A binder for this site on ImmR, an HTH-type transcriptional regulator from Bacillota, has to satisfy two kinds of chemistry at once. A long target helix presents leucines and isoleucines bordered by charged side chains, while a neighbouring patch of helix ends and loops offers small residues and exposed backbone. The binder must cover the nonpolar surface without stranding the polar groups around it.

The target sequence is: MYFDAKEFGKRLHDVHTSCGITQEELAVRLGLASKQHVSRMENGERSCSIDLLIELSCILHVSTDYLLMGSEPSKEEVKNDLLSIISELSTIAKKI

The starting minibinder, of 94 residues, is: SEAEKFIKAFKEILEIALEDPAAGQRAFAEAMKGRSLEFILDSLIEALREVMGVSYEELIEVLRREIKSGKLSPKAKRVFRILVIRIQEKIKAQ

Here is the predicted structure of the unmutated complex.
Amino acid sequence: MYFDAKEFGKRLHDVHTSCGITQEELAVRLGLASKQHVSRMENGERSCSIDLLIELSCILHVSTDYLLMGSEPSKEEVKNDLLSIISELSTIAKKI
Amino acid sequence: SEAEKFIKAFKEILEIALEDPAAGQRAFAEAMKGRSLEFILDSLIEALREVMGVSYEELIEVLRREIKSGKLSPKAKRVFRILVIRIQEKIKAQ
Repeated sequence: MYFDAKEFGKRLHDVHTSCGITQEELAVRLGLASKQHVSRMENGERSCSIDLLIELSCILHVSTDYLLMGSEPSKEEVKNDLLSIISELSTIAKKI
Repeated sequence: SEAEKFIKAFKEILEIALEDPAAGQRAFAEAMKGRSLEFILDSLIEALREVMGVSYEELIEVLRREIKSGKLSPKAKRVFRILVIRIQEKIKAQ
């Protein structure tokens, strides 16, 4: 088992930016004093506690396995998810 | 072409799912049979772009706005993120 703090930080950055959540917003939701804590985690300069990891997983709606190790859902899991939310996609397309 | 047929089919499925979610799901399940995830995502992205009349960049912004809205289920948020990433890959490949 191997943890890579730089890869963890890269995945954290990719996820919160894909959600449109800024470092400042994330720091506020995590109860951190400043966005610098988030920035340092993204750069691999600061460790992430287990409690903080769990909160990140909940806020960003990604597994802890993805954040820690880059584990992704299977293609079949993604197909099933897509099927279940096709009506939400239809609603978005209509609103525009 | 084969891609054009699937894009047209997905556009119809989006309309069906709006009025009758169960029928839309059944039609979508049928359309996905035997197709790779990549083909399905690419075809769906093009169908969404055509229906909405937007660029790739504009579609990303719409999807990101919905992710932030707090109204999407966790499953929908995951899928919308996957779509954003796939669109970004398509932009880079140009």

All structures and outcomes described here are computed predictions, and none comes from a laboratory measurement. Each design is made from the best one so far, called the reference, and is compared with it. At the outset, the binder's five helices engage the target from K75 to I96, and helices 4 and 5 also reach the patch around target C19 and H61.

The first design, K77V, replaces a lysine in binder helix 5 that lies against target H61 and hydrogen bonds to it. Predicted affinity is higher, and the design becomes the reference. Valine gives up the hydrogen bond but still touches H61, and the backbone of binder S73 gains a bond to target E88. A compact nonpolar group may be enough here, sparing the cost of ordering a flexible lysine.

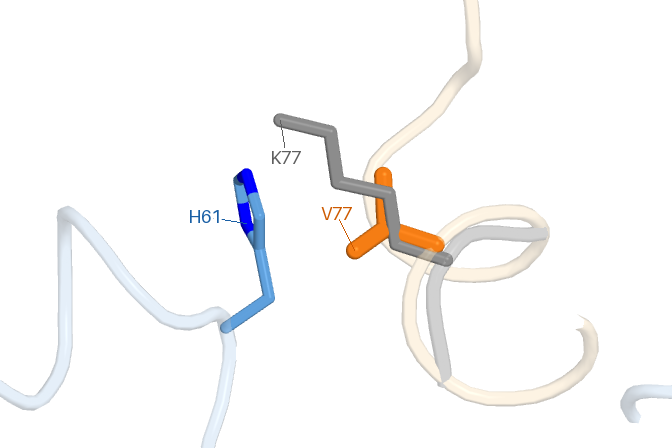
K77V beside target H61, with the old side chain in gray, the new one in orange and the target in blue. These views use one predicted model apiece and draw its polar contacts as dashes; a bond that most other predictions lack is treated as absent in the text.

In helix 1, E15Q removes the charge from a glutamate that forms a salt bridge with target K94. Predicted affinity is essentially unchanged, so the reference stands. The glutamine finds no lasting partner on the target, which suggests that the salt bridge contributes little, as is common for ion pairs exposed to water.

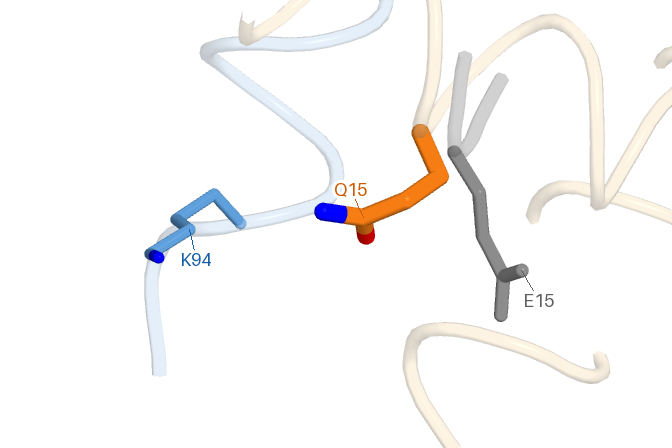
E15Q shown with target K94.

A29L/L37S enlarges a helix 2 alanine that touches target L83 and shrinks a helix 3 leucine that rests on target K75, V78 and K79. The pair has much lower predicted affinity and is discarded. L29 still meets target L83, but S37 only grazes the leucine's partners, and binder E38 loses its salt bridge to target K75. Loss of nonpolar cover at position 37 is a plausible cause, although crowding at position 29 cannot be excluded.

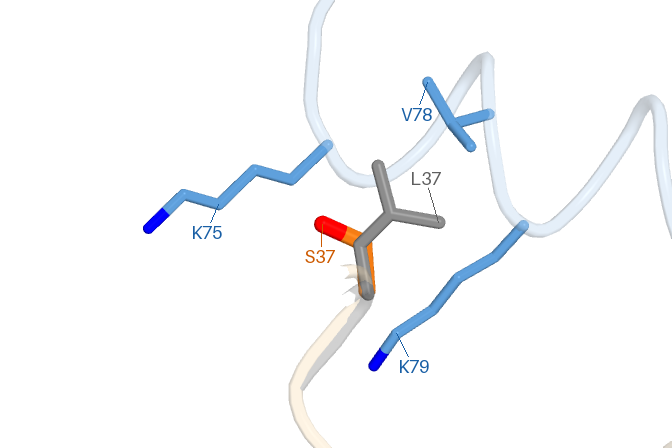
L37S with target K75, V78 and K79.

The mutation L18W puts a large aromatic ring in place of a helix 1 leucine that contacts target S90 and K94. There is no appreciable change in predicted affinity, and leucine stays. Tryptophan extends the contact to target T91, while the backbone of binder L14 loses its hydrogen bond to target S90. The gains and losses may simply cancel.

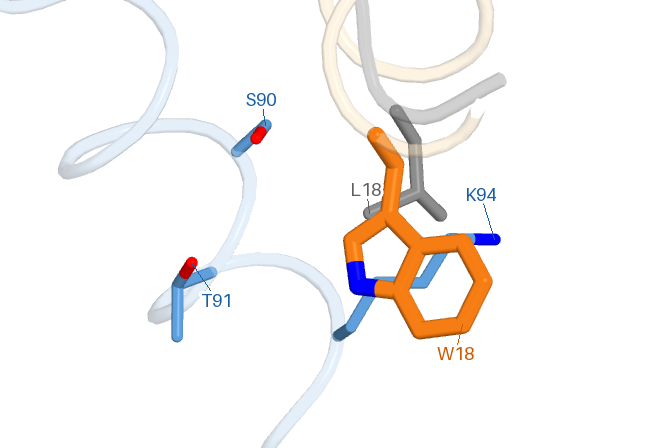
L18W against target S90, T91 and K94.

L18Y/R64Q changes the same leucine together with a helix 4 arginine, which lies over target C19 and G20 and hydrogen bonds to the backbone of target T17. Predicted affinity rises, and both mutations are carried forward. Y18 reaches target T91 and bonds through its own backbone to target S90. Q64 preserves the arginine's contacts and adds a bond to the backbone of target S18. An amide, able both to donate and to accept hydrogen bonds, should suit exposed backbone, but the gain cannot be assigned to either mutation alone.

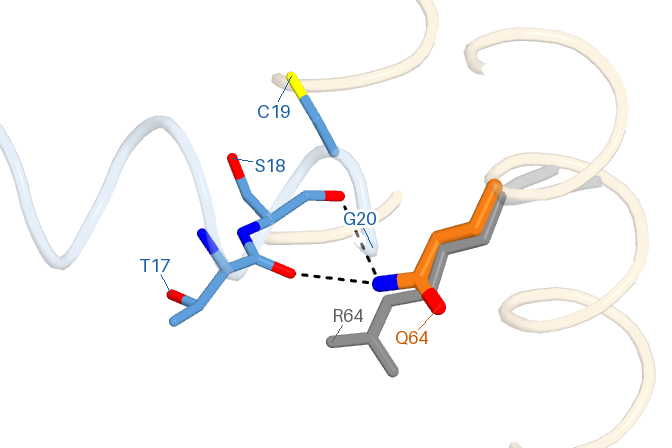
R64Q with target T17, S18, C19 and G20.

Q64S then shortens that glutamine, which spans target T17 to G20, to a serine. The result is a much lower predicted affinity, and the reference keeps Q64. Serine makes only glancing contact with target S18 and C19, and the bonds to the backbone disappear. A polar group apparently helps only if the side chain is long enough to deliver it.

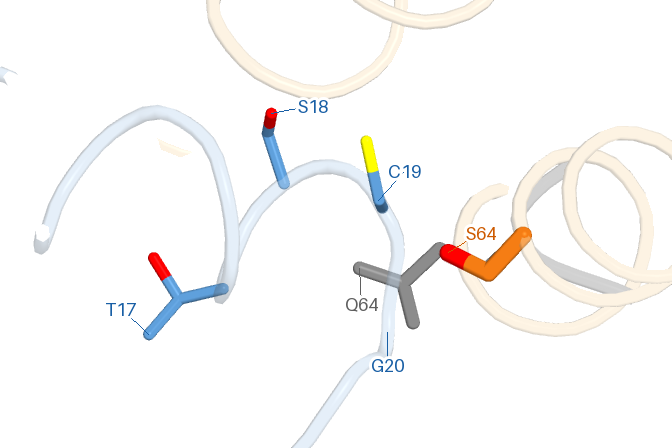
Q64S beside target residues T17 to G20.

With Q64M, the amide that bonds to target T17 and S18 gives way to a nonpolar side chain of similar length. Predicted affinity falls steeply, and the mutation is dropped. Methionine has no persistent contact with the target, and the binder shifts, separating its I67 from target C19 and its K68 from target E25. Taken with the serine result, this implies that position 64 needs hydrogen bonding as well as reach.

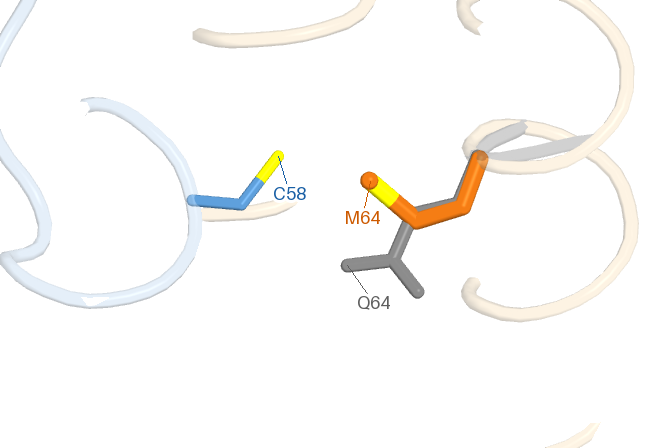
Q64M with target C58, the old binder superimposed on the new pose.

L14K/L83W alters two binder leucines, L14 in helix 1, which touches target L89 and S90, and L83 in helix 5, which also touches target L89. This design is lower in predicted affinity and is not retained. K14 loses contact with target L89 and brings a positive charge close to target K94, whereas W83 reaches target L82 as well as L89. Charge repulsion and lost nonpolar contact at position 14 could explain the decline, though the bulky tryptophan may share the blame.

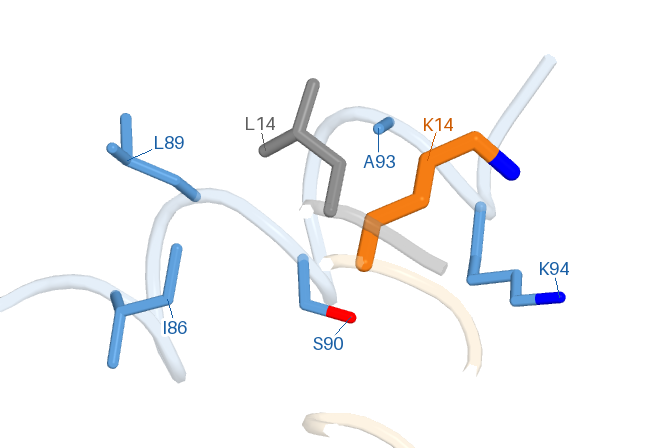
L14K among target I86, L89, S90, A93 and K94.

In Q64N/V84I, the glutamine bonded to target T17 and S18 loses one methylene group, and a helix 5 valine that contacts target S18 gains one. Predicted affinity is far below that of the reference, which is kept. N64 merely brushes target S18 and C19, and I84 holds no stable contact. The asparagine's amide probably falls short of the backbone, in line with the serine result, but the effect of V84I is not separated out.

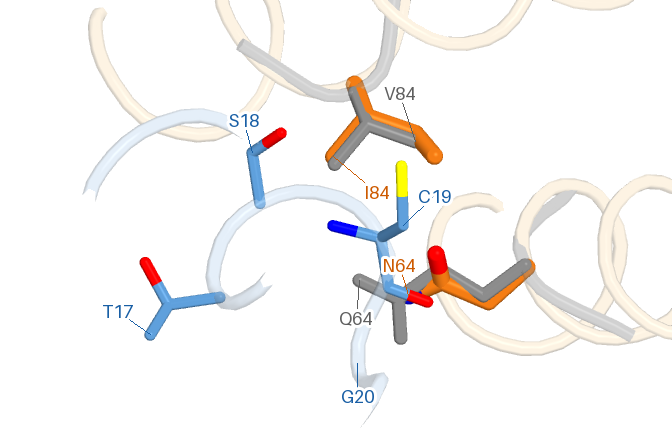
Q64N/V84I with target T17, S18, C19 and G20.

P74G/Q88R acts at opposite ends of helix 5, on a proline that touches target H61 and a glutamine with no regular target partner. The design has higher predicted affinity and takes over as the reference. G74 largely withdraws from H61, while R88 hydrogen bonds to the backbone of target T17, and binder R81 regains an earlier bond to the backbone of target L60. The long arginine plausibly adds an anchor on the polar patch, although glycine could also help by letting the helix settle differently.

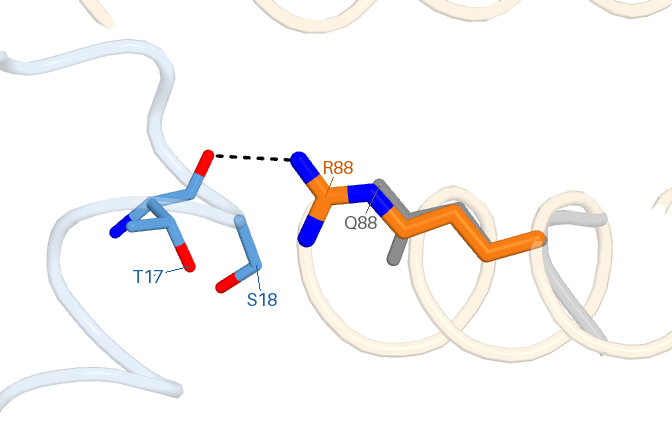
Q88R near target T17 and S18.

V51E/R81M combines a change to a helix 3 valine, in marginal contact with target A93, with a change to an arginine in helix 5. That arginine lies against target V15, S18 and C19 and bonds to the backbone of target L60 and H61. Predicted affinity drops sharply, and neither mutation is kept. E51 remains at the margin, but M81 sits on a different surface, formed by target I50, L53, I54 and T64, and binder Q64 loses its bonds to the target backbone. The rearrangement suggests that the arginine helps to hold the binder in register.

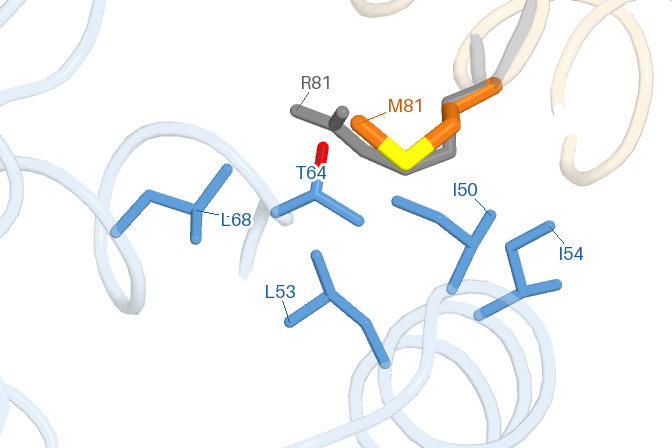
R81M with target I50, L53, I54, T64 and L68, the old binder overlaid on the new pose.

L48Y/R81K exchanges the same arginine for lysine and places tyrosine at a helix 3 leucine that scarcely reaches target L89 and A93. Here too predicted affinity is much lower, leaving the reference in place. K81 keeps the bonds to target L60 and H61 but loses contact with target V15. Y48 bonds to the backbone of target L89 and meets target I92 and A93, while binder F80 and L83 both come away from L89. Either the tyrosine disturbs the existing packing or lysine is a poor substitute for the broad guanidinium group, and both may be true.

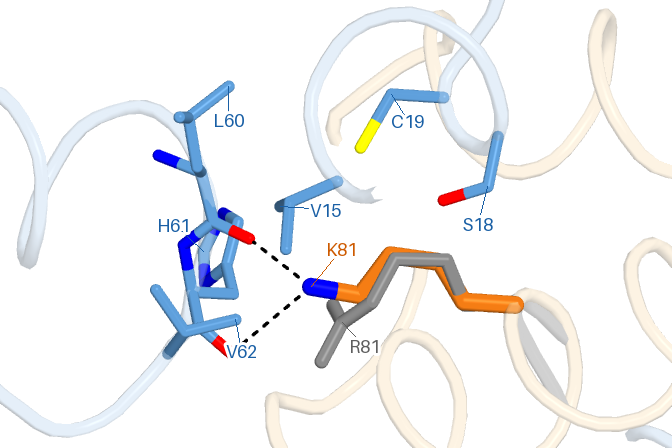
R81K with target V15, S18, C19, L60, H61 and V62.

The design Q25Y/R78S replaces a helix 2 glutamine that touches target L83 and bonds to its backbone, along with a helix 5 arginine in faint contact with target H61 and D81. Predicted affinity stays about level, and the pair is not adopted. Y25 rests on target L83 without the hydrogen bond, and S78 hardly touches target H61. Unless opposing effects cancel, neither original side chain seems essential.

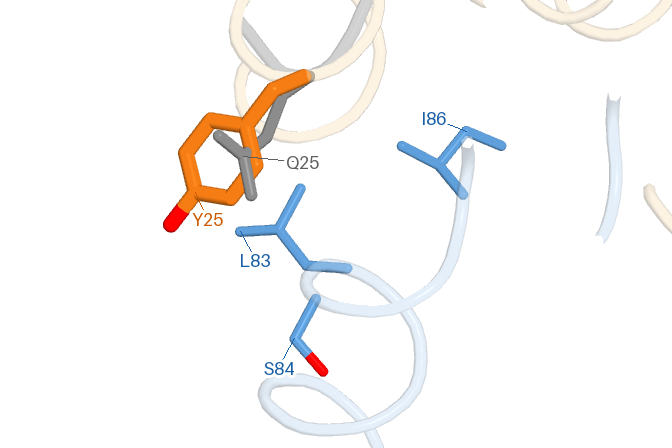
Q25Y beside target L83, S84 and I86.

Q64A/I85S trims both the glutamine that spans target T17 to G20 and a helix 5 isoleucine that leans on target S18. A large loss of predicted affinity follows, and the design is set aside. A64 only skims target S18 and C19, S85 has no consistent contact, and binder R88 loses its bond to target T17. Alanine has neither length nor a polar group, so the loss fits the other substitutions for Q64, though I85S may add to it.

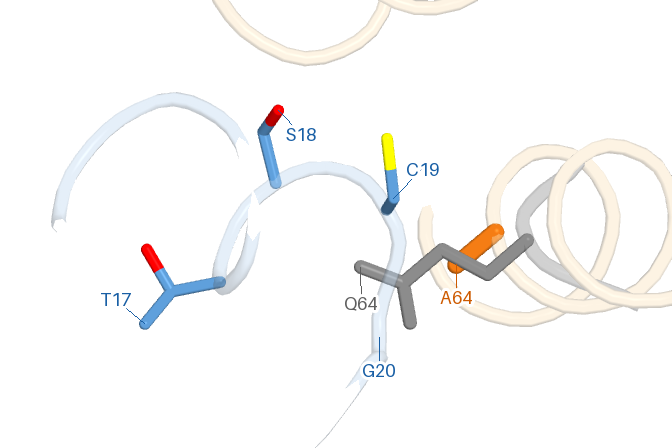
Q64A with target residues T17 to G20.

F28A/I85V removes a helix 2 aromatic ring that covers target L82, L83 and I86, and shortens the isoleucine next to target S18. Predicted affinity is higher, making this the new reference. Both new side chains make little contact, but binder M32 spreads onto target K79 and L82, and binder P21 meets target S87. Binder R81, meanwhile, loses its bonds to target L60 and H61. Removing the ring may let helix 2 sit more favorably, but the contacts do not clearly explain the gain or show which mutation supplies it.

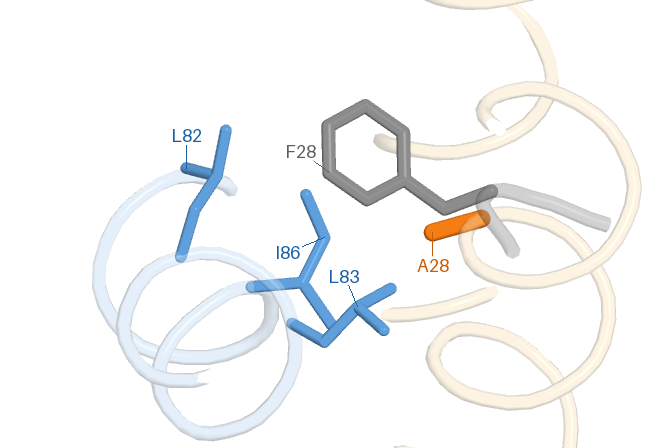
F28A opposite target L82, L83 and I86.

L37F/V77L enlarges two nonpolar binder residues, the leucine on target K75, V78 and K79 and the valine on target H61. Predicted affinity is greatly reduced, so L37 and V77 remain. The new side chains keep the same partners, although the backbone of binder S73 loses its bond to target E88. These contacts do not account for so large a loss, and a poorer steric fit at one or both positions is only a conjecture.

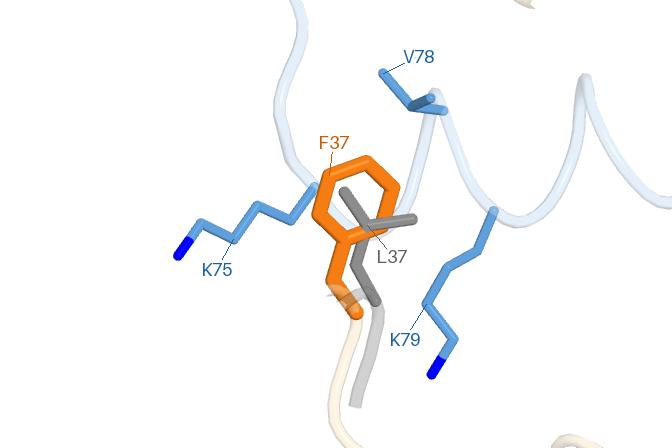
L37F against target K75, V78 and K79.

M32I/V79I introduces isoleucine at a helix 2 methionine touching target K79, L82 and L83, and at a helix 5 valine touching target D81, L82 and I85. The design roughly matches the reference in predicted affinity and does not replace it. I32 retains only target L83, while I79 keeps all of the valine's partners. These positions appear to tolerate this pair of nonpolar exchanges.

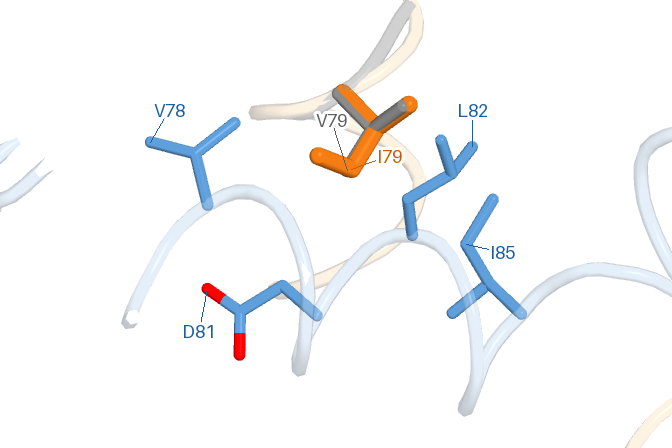
V79I with target V78, D81, L82 and I85.

R81M, now on its own, replaces the arginine that in this reference lies against target V15, S18 and C19. Predicted affinity is much lower, and arginine is retained. Methionine again sits on target L53, I54 and T64, and binder Q64 again loses its bonds to target T17 and S18, so this mutation suffices to shift the modelled pose. Because the reference lacks the R81 bonds to target L60 and H61, the arginine's value probably lies in its shape and charge more than in those particular bonds.

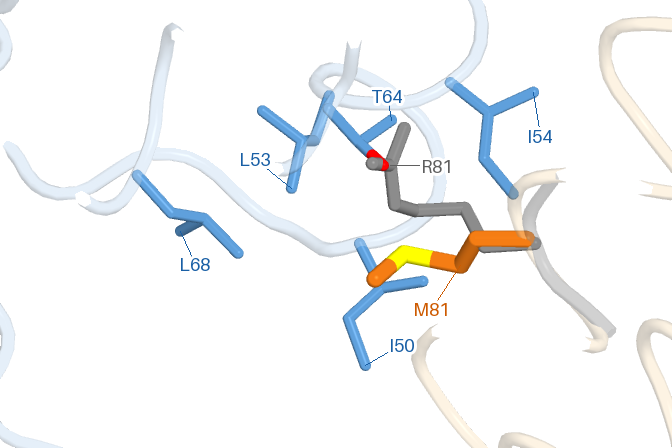
R81M among target I50, L53, I54, T64 and L68, with the old binder placed on the new pose.

The best design overall is the reference established by F28A/I85V, which carries L18Y/F28A/R64Q/P74G/K77V/I85V/Q88R relative to the start. Its predicted affinity is much higher than that of the starting binder, and its interface is modelled with confidence.

Its sequence is: SEAEKFIKAFKEILEIAYEDPAAGQRAAAEAMKGRSLEFILDSLIEALREVMGVSYEELIEVLQREIKSGKLSGKAVRVFRILVVRIREKIKAQ

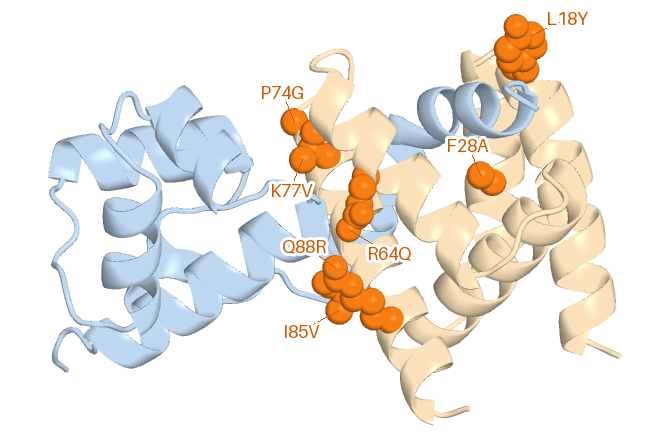
The final complex, with the target in pale blue, the binder in pale orange and the side chains that differ from the start as orange spheres.

The predictions favor a binder that holds the patch around target T17 to G20 with long polar side chains. The firmest evidence is for glutamine at binder position 64, bonded to the target backbone, and arginine at position 81, lying on target V15, S18 and C19. Every design with a shorter or nonpolar residue at 64, or without arginine at 81, loses much of its predicted affinity. Nearby, valine is preferred to lysine at binder position 77. Arginine at 88 also belongs to an improved design, but like Y18, A28, G74 and V85 it is supported only as part of a pair.

Along the long target helix, the predictions favor keeping the binder's nonpolar face, including L14, L37, L44, V79 and F80, with moderately sized aliphatic residues at 14 and 37. The paired mutations caution against a positive charge at 14, near target K94, and against either serine or phenylalanine at 37. Binder positions 15, 25 and 78 look more permissive. Added bulk offers no dependable gain in predicted affinity, and the favored designs are those that cover the nonpolar helix while leaving binder Q64 and R81 seated on the polar patch.